Substitutions in an antibody Fv modelled against a PqqD family protein

Target, an HPr-rel-A system PqqD family protein from Ornithinimicrobium (possibly one domain of it): MSGAGDAKEQTSTWQRDPAWGVADRPEEGDHGGRVYVAPLDTGIIHVLAGPAAVVCRGALAGHDVDAIREVAARELDVERDDVDPAAVRELLDELVSMGLLRRG

Starting heavy-chain and light-chain variable domains: VH: EVQLLESGGGLVQPGGSLRLSCAASGFLFDLHSMSWVRQAPGKGLEWVSTISASGRKTYDAESVKGRFTISRDNSKNTLYLQMNSLRAEDTAVYYCAKKDSEERDGRLTYKLDPWGQGTLVTVSS VL: QSALTQPRSVSGSPGQSVTISCTGTRSNIGGDYSISWYQQHPGKAPKVIIYDVSKRASGVPDRFSGSKSGNTASLTISGLQAEDEADYYCSASNEKYVLFGGGTKVTVL

In silico complex, binder last:
């Protein structure tokens, strides 16, 4: 089995788990819009807003971290360096842990 | 402009409690890890605690584990440090700091940038 | 007791170079921890000057340079100036932890 570092480098994209529904509302709220996600079995809705919505949207579109940061910087009207890569990876790991995302 | 402003310091007796706050502005607070670092008078820097951007992961220095709790409220752009069971050796200026990362060649690197001005905690009988 | 070892002080005359060593272990300085240096003038908050071993923070003059070899990181200040008189801390960090050296006072004679 490859080491953990190799797995992270090889697993650079994400996909939605089909057990979850997603409703993207990029026009809602402030910059970044909202993304509504729910497990289909419980229907309990989770709301992602602002930076979290933009990161989630990018992951669902199949982007890697570099592409997510570029899109987020544009959508949030900030510099790319303001979109912290460790925070992006942490948020994506949490979305995987939650069950919404699978590692690609 | 990025600003970090600590508050909540003061004089407290041993065994007492204080809660420090750090008001953040000028950056995407919910997309950065944050740390507390302290400096006893005339001494060097000592890391206290780190909290992830989401607030779900926390890491504490051994010297404060079980007594101090780092937390954050991303809706208020505020970082906190709850300090319980204070001891004389906890006397220090407490700084909050933004933990920045960069990704190079597939690995993450870190720095603390910027730091707040600090708030003084004095633990004395 | 500091996790990383620095000399207590170094000194130099204006225009000279000084080098501050920072010795850790194979698991931090010698491993994959991120290495940075912080400058602190009296009564002020620390400020990052070097990160990722050798990269200068924004606005930091190129007379500041960093390197590492084995378990030892080094900060060199060339062309020493009066405003460089300050305390300097090395640091090694990862996602979880931040280690600091004990600090080095740089005196400009």

The site was a largely helical, acidic surface centred on target residues D84 to E94, with P51 and V78 nearby. The starting Fv met it through its three heavy-chain CDR loops. All structures and binding effects described here were inferred by computation, not observed. Antibody numbering is sequential along each chain, and each round was compared with the template, the best design up to that point.

Round 1. Heavy-chain D105S had a predicted outcome of essentially unchanged affinity. Neither side chain at this CDR-H3 position touched the target steadily, which probably explains why the charge mattered little. Small contact gains elsewhere brought no clear benefit, and the starting design remained the template.

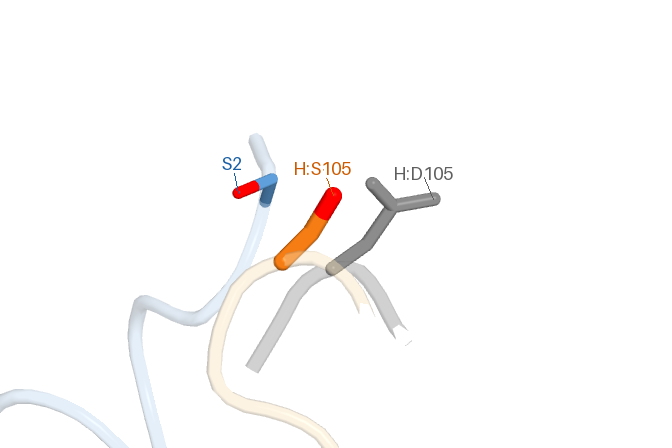
Heavy-chain D105S and target S2, with the old side chain in gray, the new one in orange and the target in blue. Dashes in these pictures mark polar contacts in a single prediction; only those that persist from model to model count as bonds in the text.

Round 2. With heavy-chain L31R, the modelled binder appeared to hold the target far less tightly. This CDR-H1 leucine had rested against target P51 and A87, whereas the variant could not be placed reliably. A long, charged side chain probably suited that nonpolar patch poorly, despite the acidic surroundings. Leucine stayed.

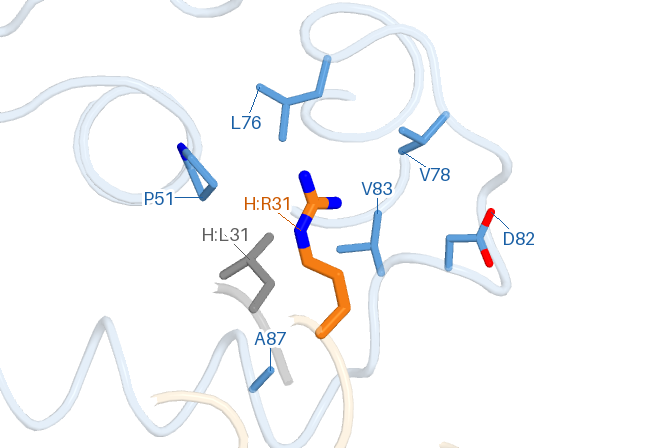
Heavy-chain L31R with target P51, L76, V78, D82, V83 and A87.

Round 3. Heavy-chain L31K made predicted binding much weaker. Lysine, like arginine, left no dependable model of the complex and was discarded. Together the two rounds suggested that the surface formed by target P51 and A87 needed a hydrophobic partner.

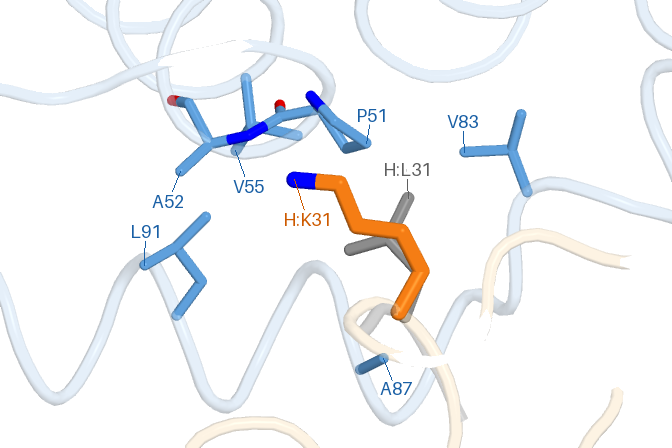
Heavy-chain L31K, laid onto the template's pose, with target P51, V83, A87 and L91.

Round 4. Heavy-chain S54T, in CDR-H2, strengthened computed binding. Serine had hydrogen-bonded to target E90 and E94. Threonine kept both bonds, added a backbone hydrogen bond to E90 and packed against target E90 and L91, while heavy-chain L31 also reached target V83. The extra methyl group plausibly improved the fit without sacrificing the hydroxyl. This variant became the template.

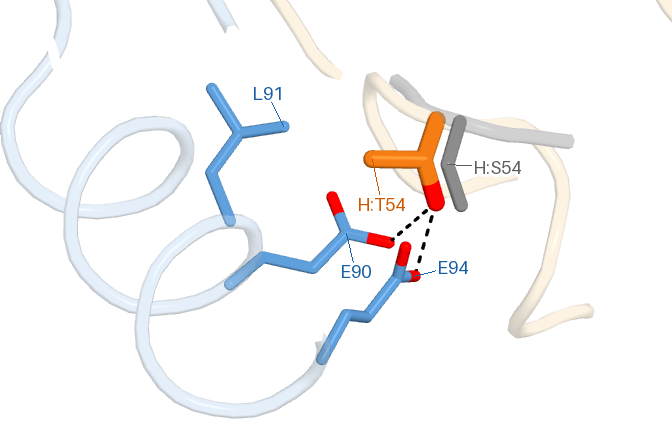
Heavy-chain S54T with target E90, L91 and E94.

Round 5. In the calculations, heavy-chain S101N and E102I together appeared to compromise binding severely. In CDR-H3, S101 had hydrogen-bonded to target D84 through both side chain and backbone, and also to the backbone of target A86. Heavy-chain E102 had only grazed target P85. The variant's position on the target was uncertain, and this round could not apportion the loss. Both substitutions were dropped.

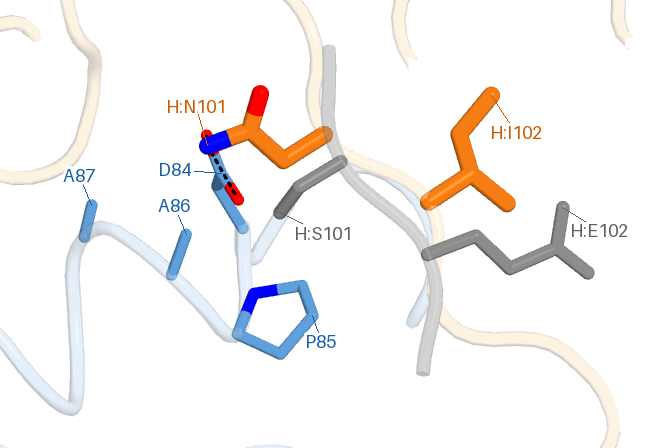
Heavy-chain S101N and E102I with target D84, P85, A86 and A87.

Round 6. For heavy-chain D30L, the prediction was a loss of affinity. Aspartate and leucine both lay against target P51, so the contacts did not explain the result. This CDR-H1 position may have been exposed enough to prefer a polar side chain. The template stood.

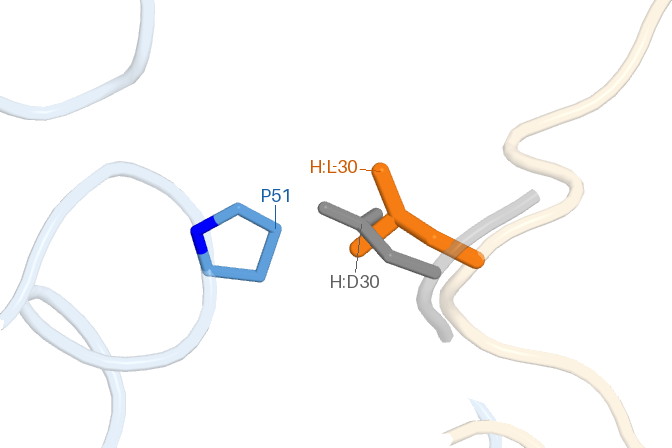
Heavy-chain D30L with target P51.

Round 7. Carrying heavy-chain D30E and H32F, the binder was expected to bind less tightly. Glutamate preserved the contact with target P51. Phenylalanine touched target D82 as well as D84, which histidine had already contacted. A nonpolar ring beside two carboxylates may have been unfavorable, but neither substitution was isolated, and the pair was set aside.

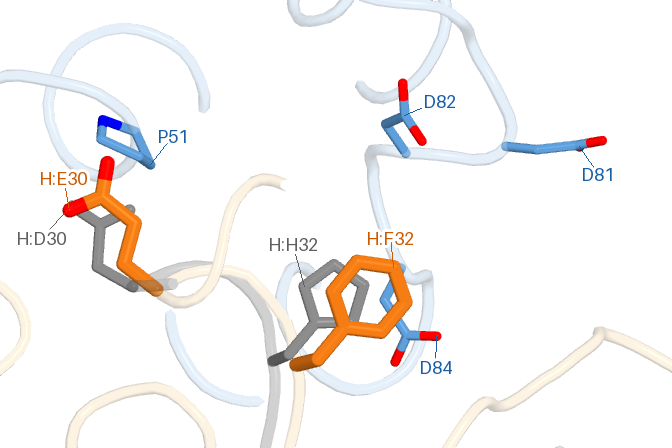
Heavy-chain D30E and H32F with target P51, D81, D82 and D84.

Round 8. Heavy-chain S101N alone made modelled binding far weaker. Where serine had made its hydrogen bonds to target D84 and A86, asparagine yielded no trustworthy binding geometry. Its amide can form such bonds, but was probably too large for this close arrangement. S101N was therefore sufficient for a loss like that of round 5, leaving the effect of heavy-chain E102I unknown. Serine was retained.

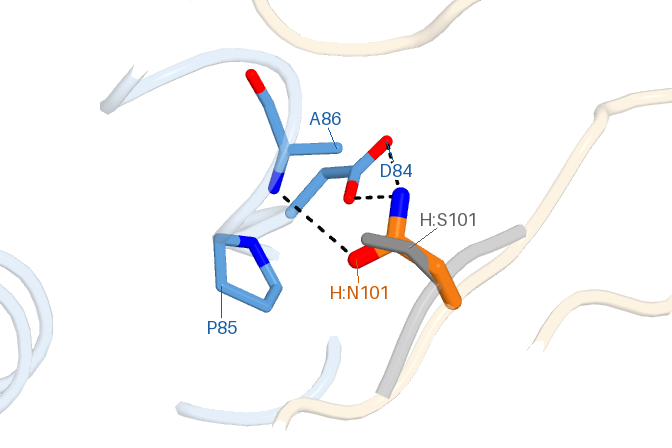
Heavy-chain S101N with target D84, P85 and A86.

Round 9. Heavy-chain S101N with light-chain D32G sharply weakened predicted binding. Light-chain D32, in CDR-L1, had made no lasting contact with the target, and the variant again lacked a well-defined pose. Glycine evidently did not compensate for losing the heavy-chain serine's network at target D84 and A86. Neither change was kept.

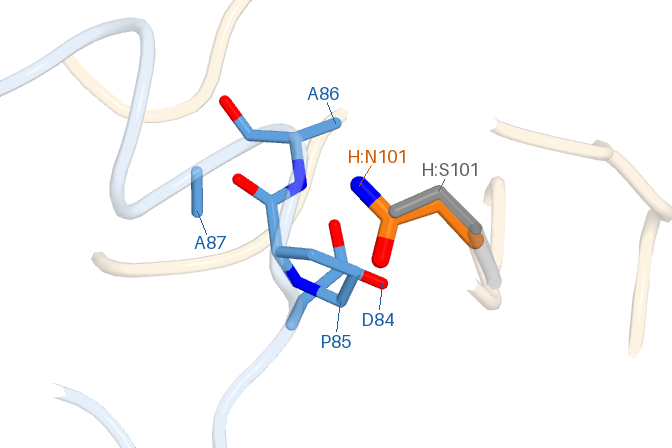
Heavy-chain S101N, laid onto the template's pose, with target D84, P85, A86 and A87.

Round 10. According to the modelling, heavy-chain L28I and S52N appeared to impair binding. Isoleucine in CDR-H1 kept the contact with target V78 and added L76. In CDR-H2, however, asparagine only brushed target E90, to which serine had hydrogen-bonded. Heavy-chain A53 and T54 also lost their backbone bonds to E90, and A53 left target A87. Disruption of this cluster was the likelier cause, though the substitutions were not separated. The template was unchanged.

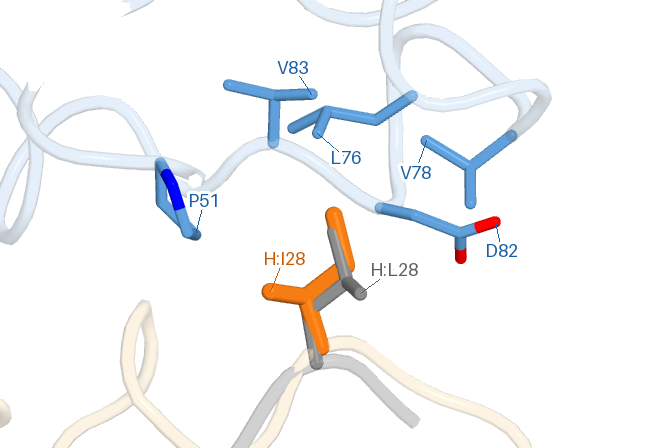
Heavy-chain L28I with target P51, L76, V78, D82 and V83.

Round 11. Heavy-chain D30S gave a prediction of about the same affinity. Serine made only slight contact with target P51, where aspartate had packed, suggesting that neither that packing nor the negative charge was essential. Read alongside round 6, this was consistent with a preference for polar residues. Aspartate remained in the template.

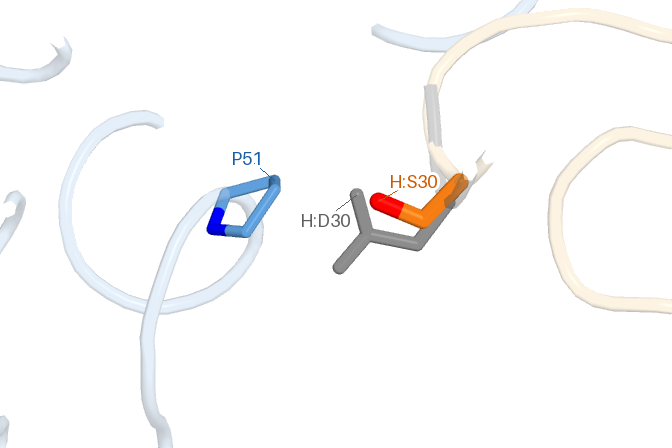
Heavy-chain D30S with target P51.

Round 12. With heavy-chain D100P, the binder was computed to bind more tightly. The CDR-H3 aspartate had sat close to target D84, pairing two negative charges. Proline touched D84 only lightly, and heavy-chain H32 gained a contact with target D82. Relief of repulsion was the simplest explanation, although proline may also have stiffened the loop beside heavy-chain S101. This became the template.

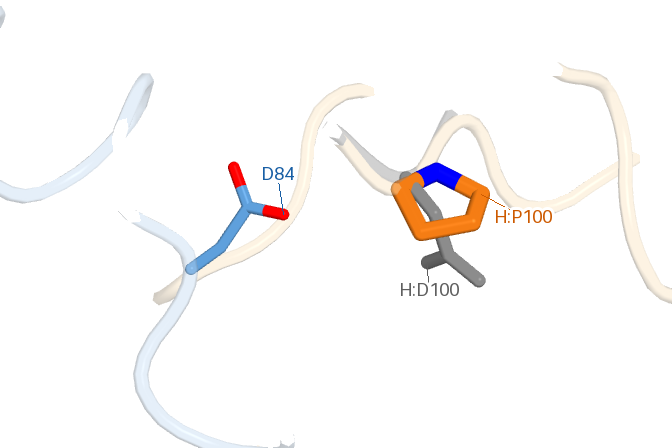
Heavy-chain D100P with target D84.

Round 13. Heavy-chain D30E and E103L together made predicted binding stronger. Position 30 still contacted target P51. In CDR-H3, E103 had packed against target P85 and formed a salt bridge with R89; leucine gave up the bridge and covered both target V65 and P85. Heavy-chain T54 and R56 lost some packing around target L91 and E94. The new hydrophobic contact may have outweighed these losses, but neither substitution could be credited alone. Both entered the template.

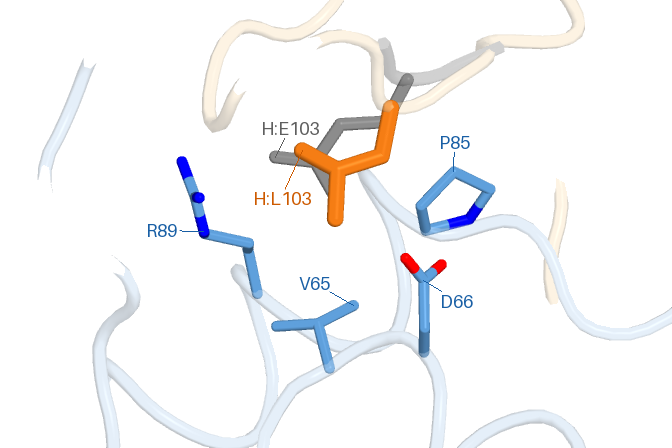
Heavy-chain E103L with target V65, D66, P85 and R89.

Round 14. Heavy-chain S101Q greatly weakened modelled binding. The serine's hydrogen bonds to target D84 and A86 gave way to a complex that could not be predicted with confidence. As with asparagine, a larger amide seemed unable to replace the compact hydroxyl, and it was not adopted.

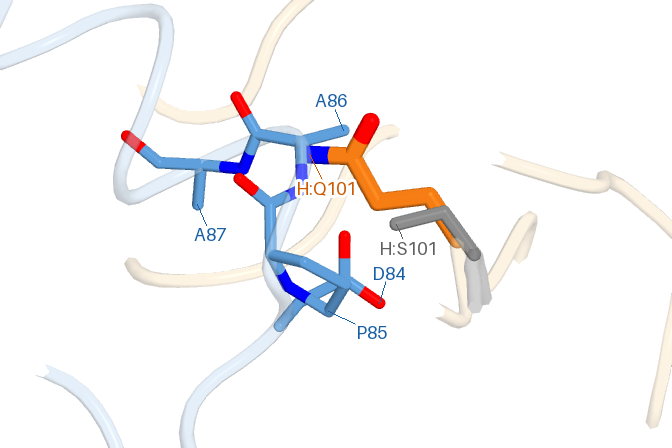
Heavy-chain S101Q, laid onto the template's pose, with target D84, P85, A86 and A87.

Round 15. In the computation, heavy-chain L28K appeared to reduce binding. Leucine had packed against target V78 and D82, while lysine scarcely met either and formed no salt bridge with the aspartate. Nonpolar packing seemed more useful here than opposite charge, so leucine was kept.

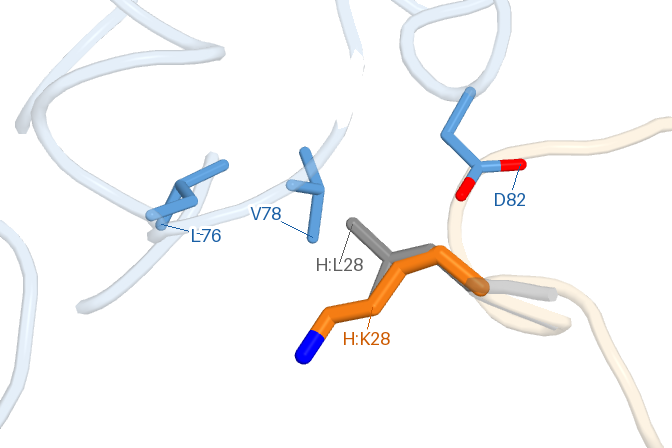
Heavy-chain L28K with target L76, V78 and D82.

The best design came from round 13 and carried heavy-chain D30E, S54T, D100P and E103L. It had a confidently modelled interface and was predicted to bind far better than the start.

Final sequences: VH: EVQLLESGGGLVQPGGSLRLSCAASGFLFELHSMSWVRQAPGKGLEWVSTISATGRKTYDAESVKGRFTISRDNSKNTLYLQMNSLRAEDTAVYYCAKKPSELRDGRLTYKLDPWGQGTLVTVSS VL: QSALTQPRSVSGSPGQSVTISCTGTRSNIGGDYSISWYQQHPGKAPKVIIYDVSKRASGVPDRFSGSKSGNTASLTISGLQAEDEADYYCSASNEKYVLFGGGTKVTVL

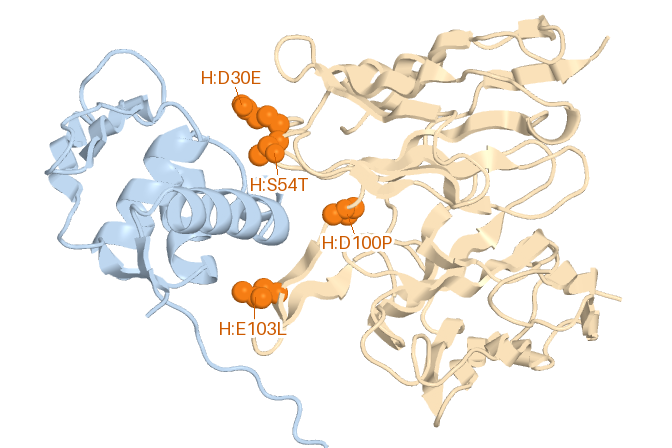
The final complex, with the target in pale blue, the binder in pale orange and side chains that differ from the start as orange spheres.

The predictions favored a binder that combined small hydroxyl side chains with hydrophobic packing. Heavy-chain S101 served target D84 and A86, while heavy-chain S52 and T54, helped by the A53 backbone, held target E90. Heavy-chain leucines covered the nonpolar patches: L31 on target P51, V83 and A87, L28 on target V78, and L103 and L108 around target V65, P85 and A86. Heavy-chain R56 and R107 formed salt bridges with target E94 and E9, respectively, although neither was varied.

On the heavy chain, the models also preferred proline to aspartate at position 100 and a polar residue at 30. They argued against larger amides at 101, disturbing the bonds around 52, and positive charges at 28 or 31. Despite the target's acidity, basic side chains were poor replacements for the leucines at those two positions.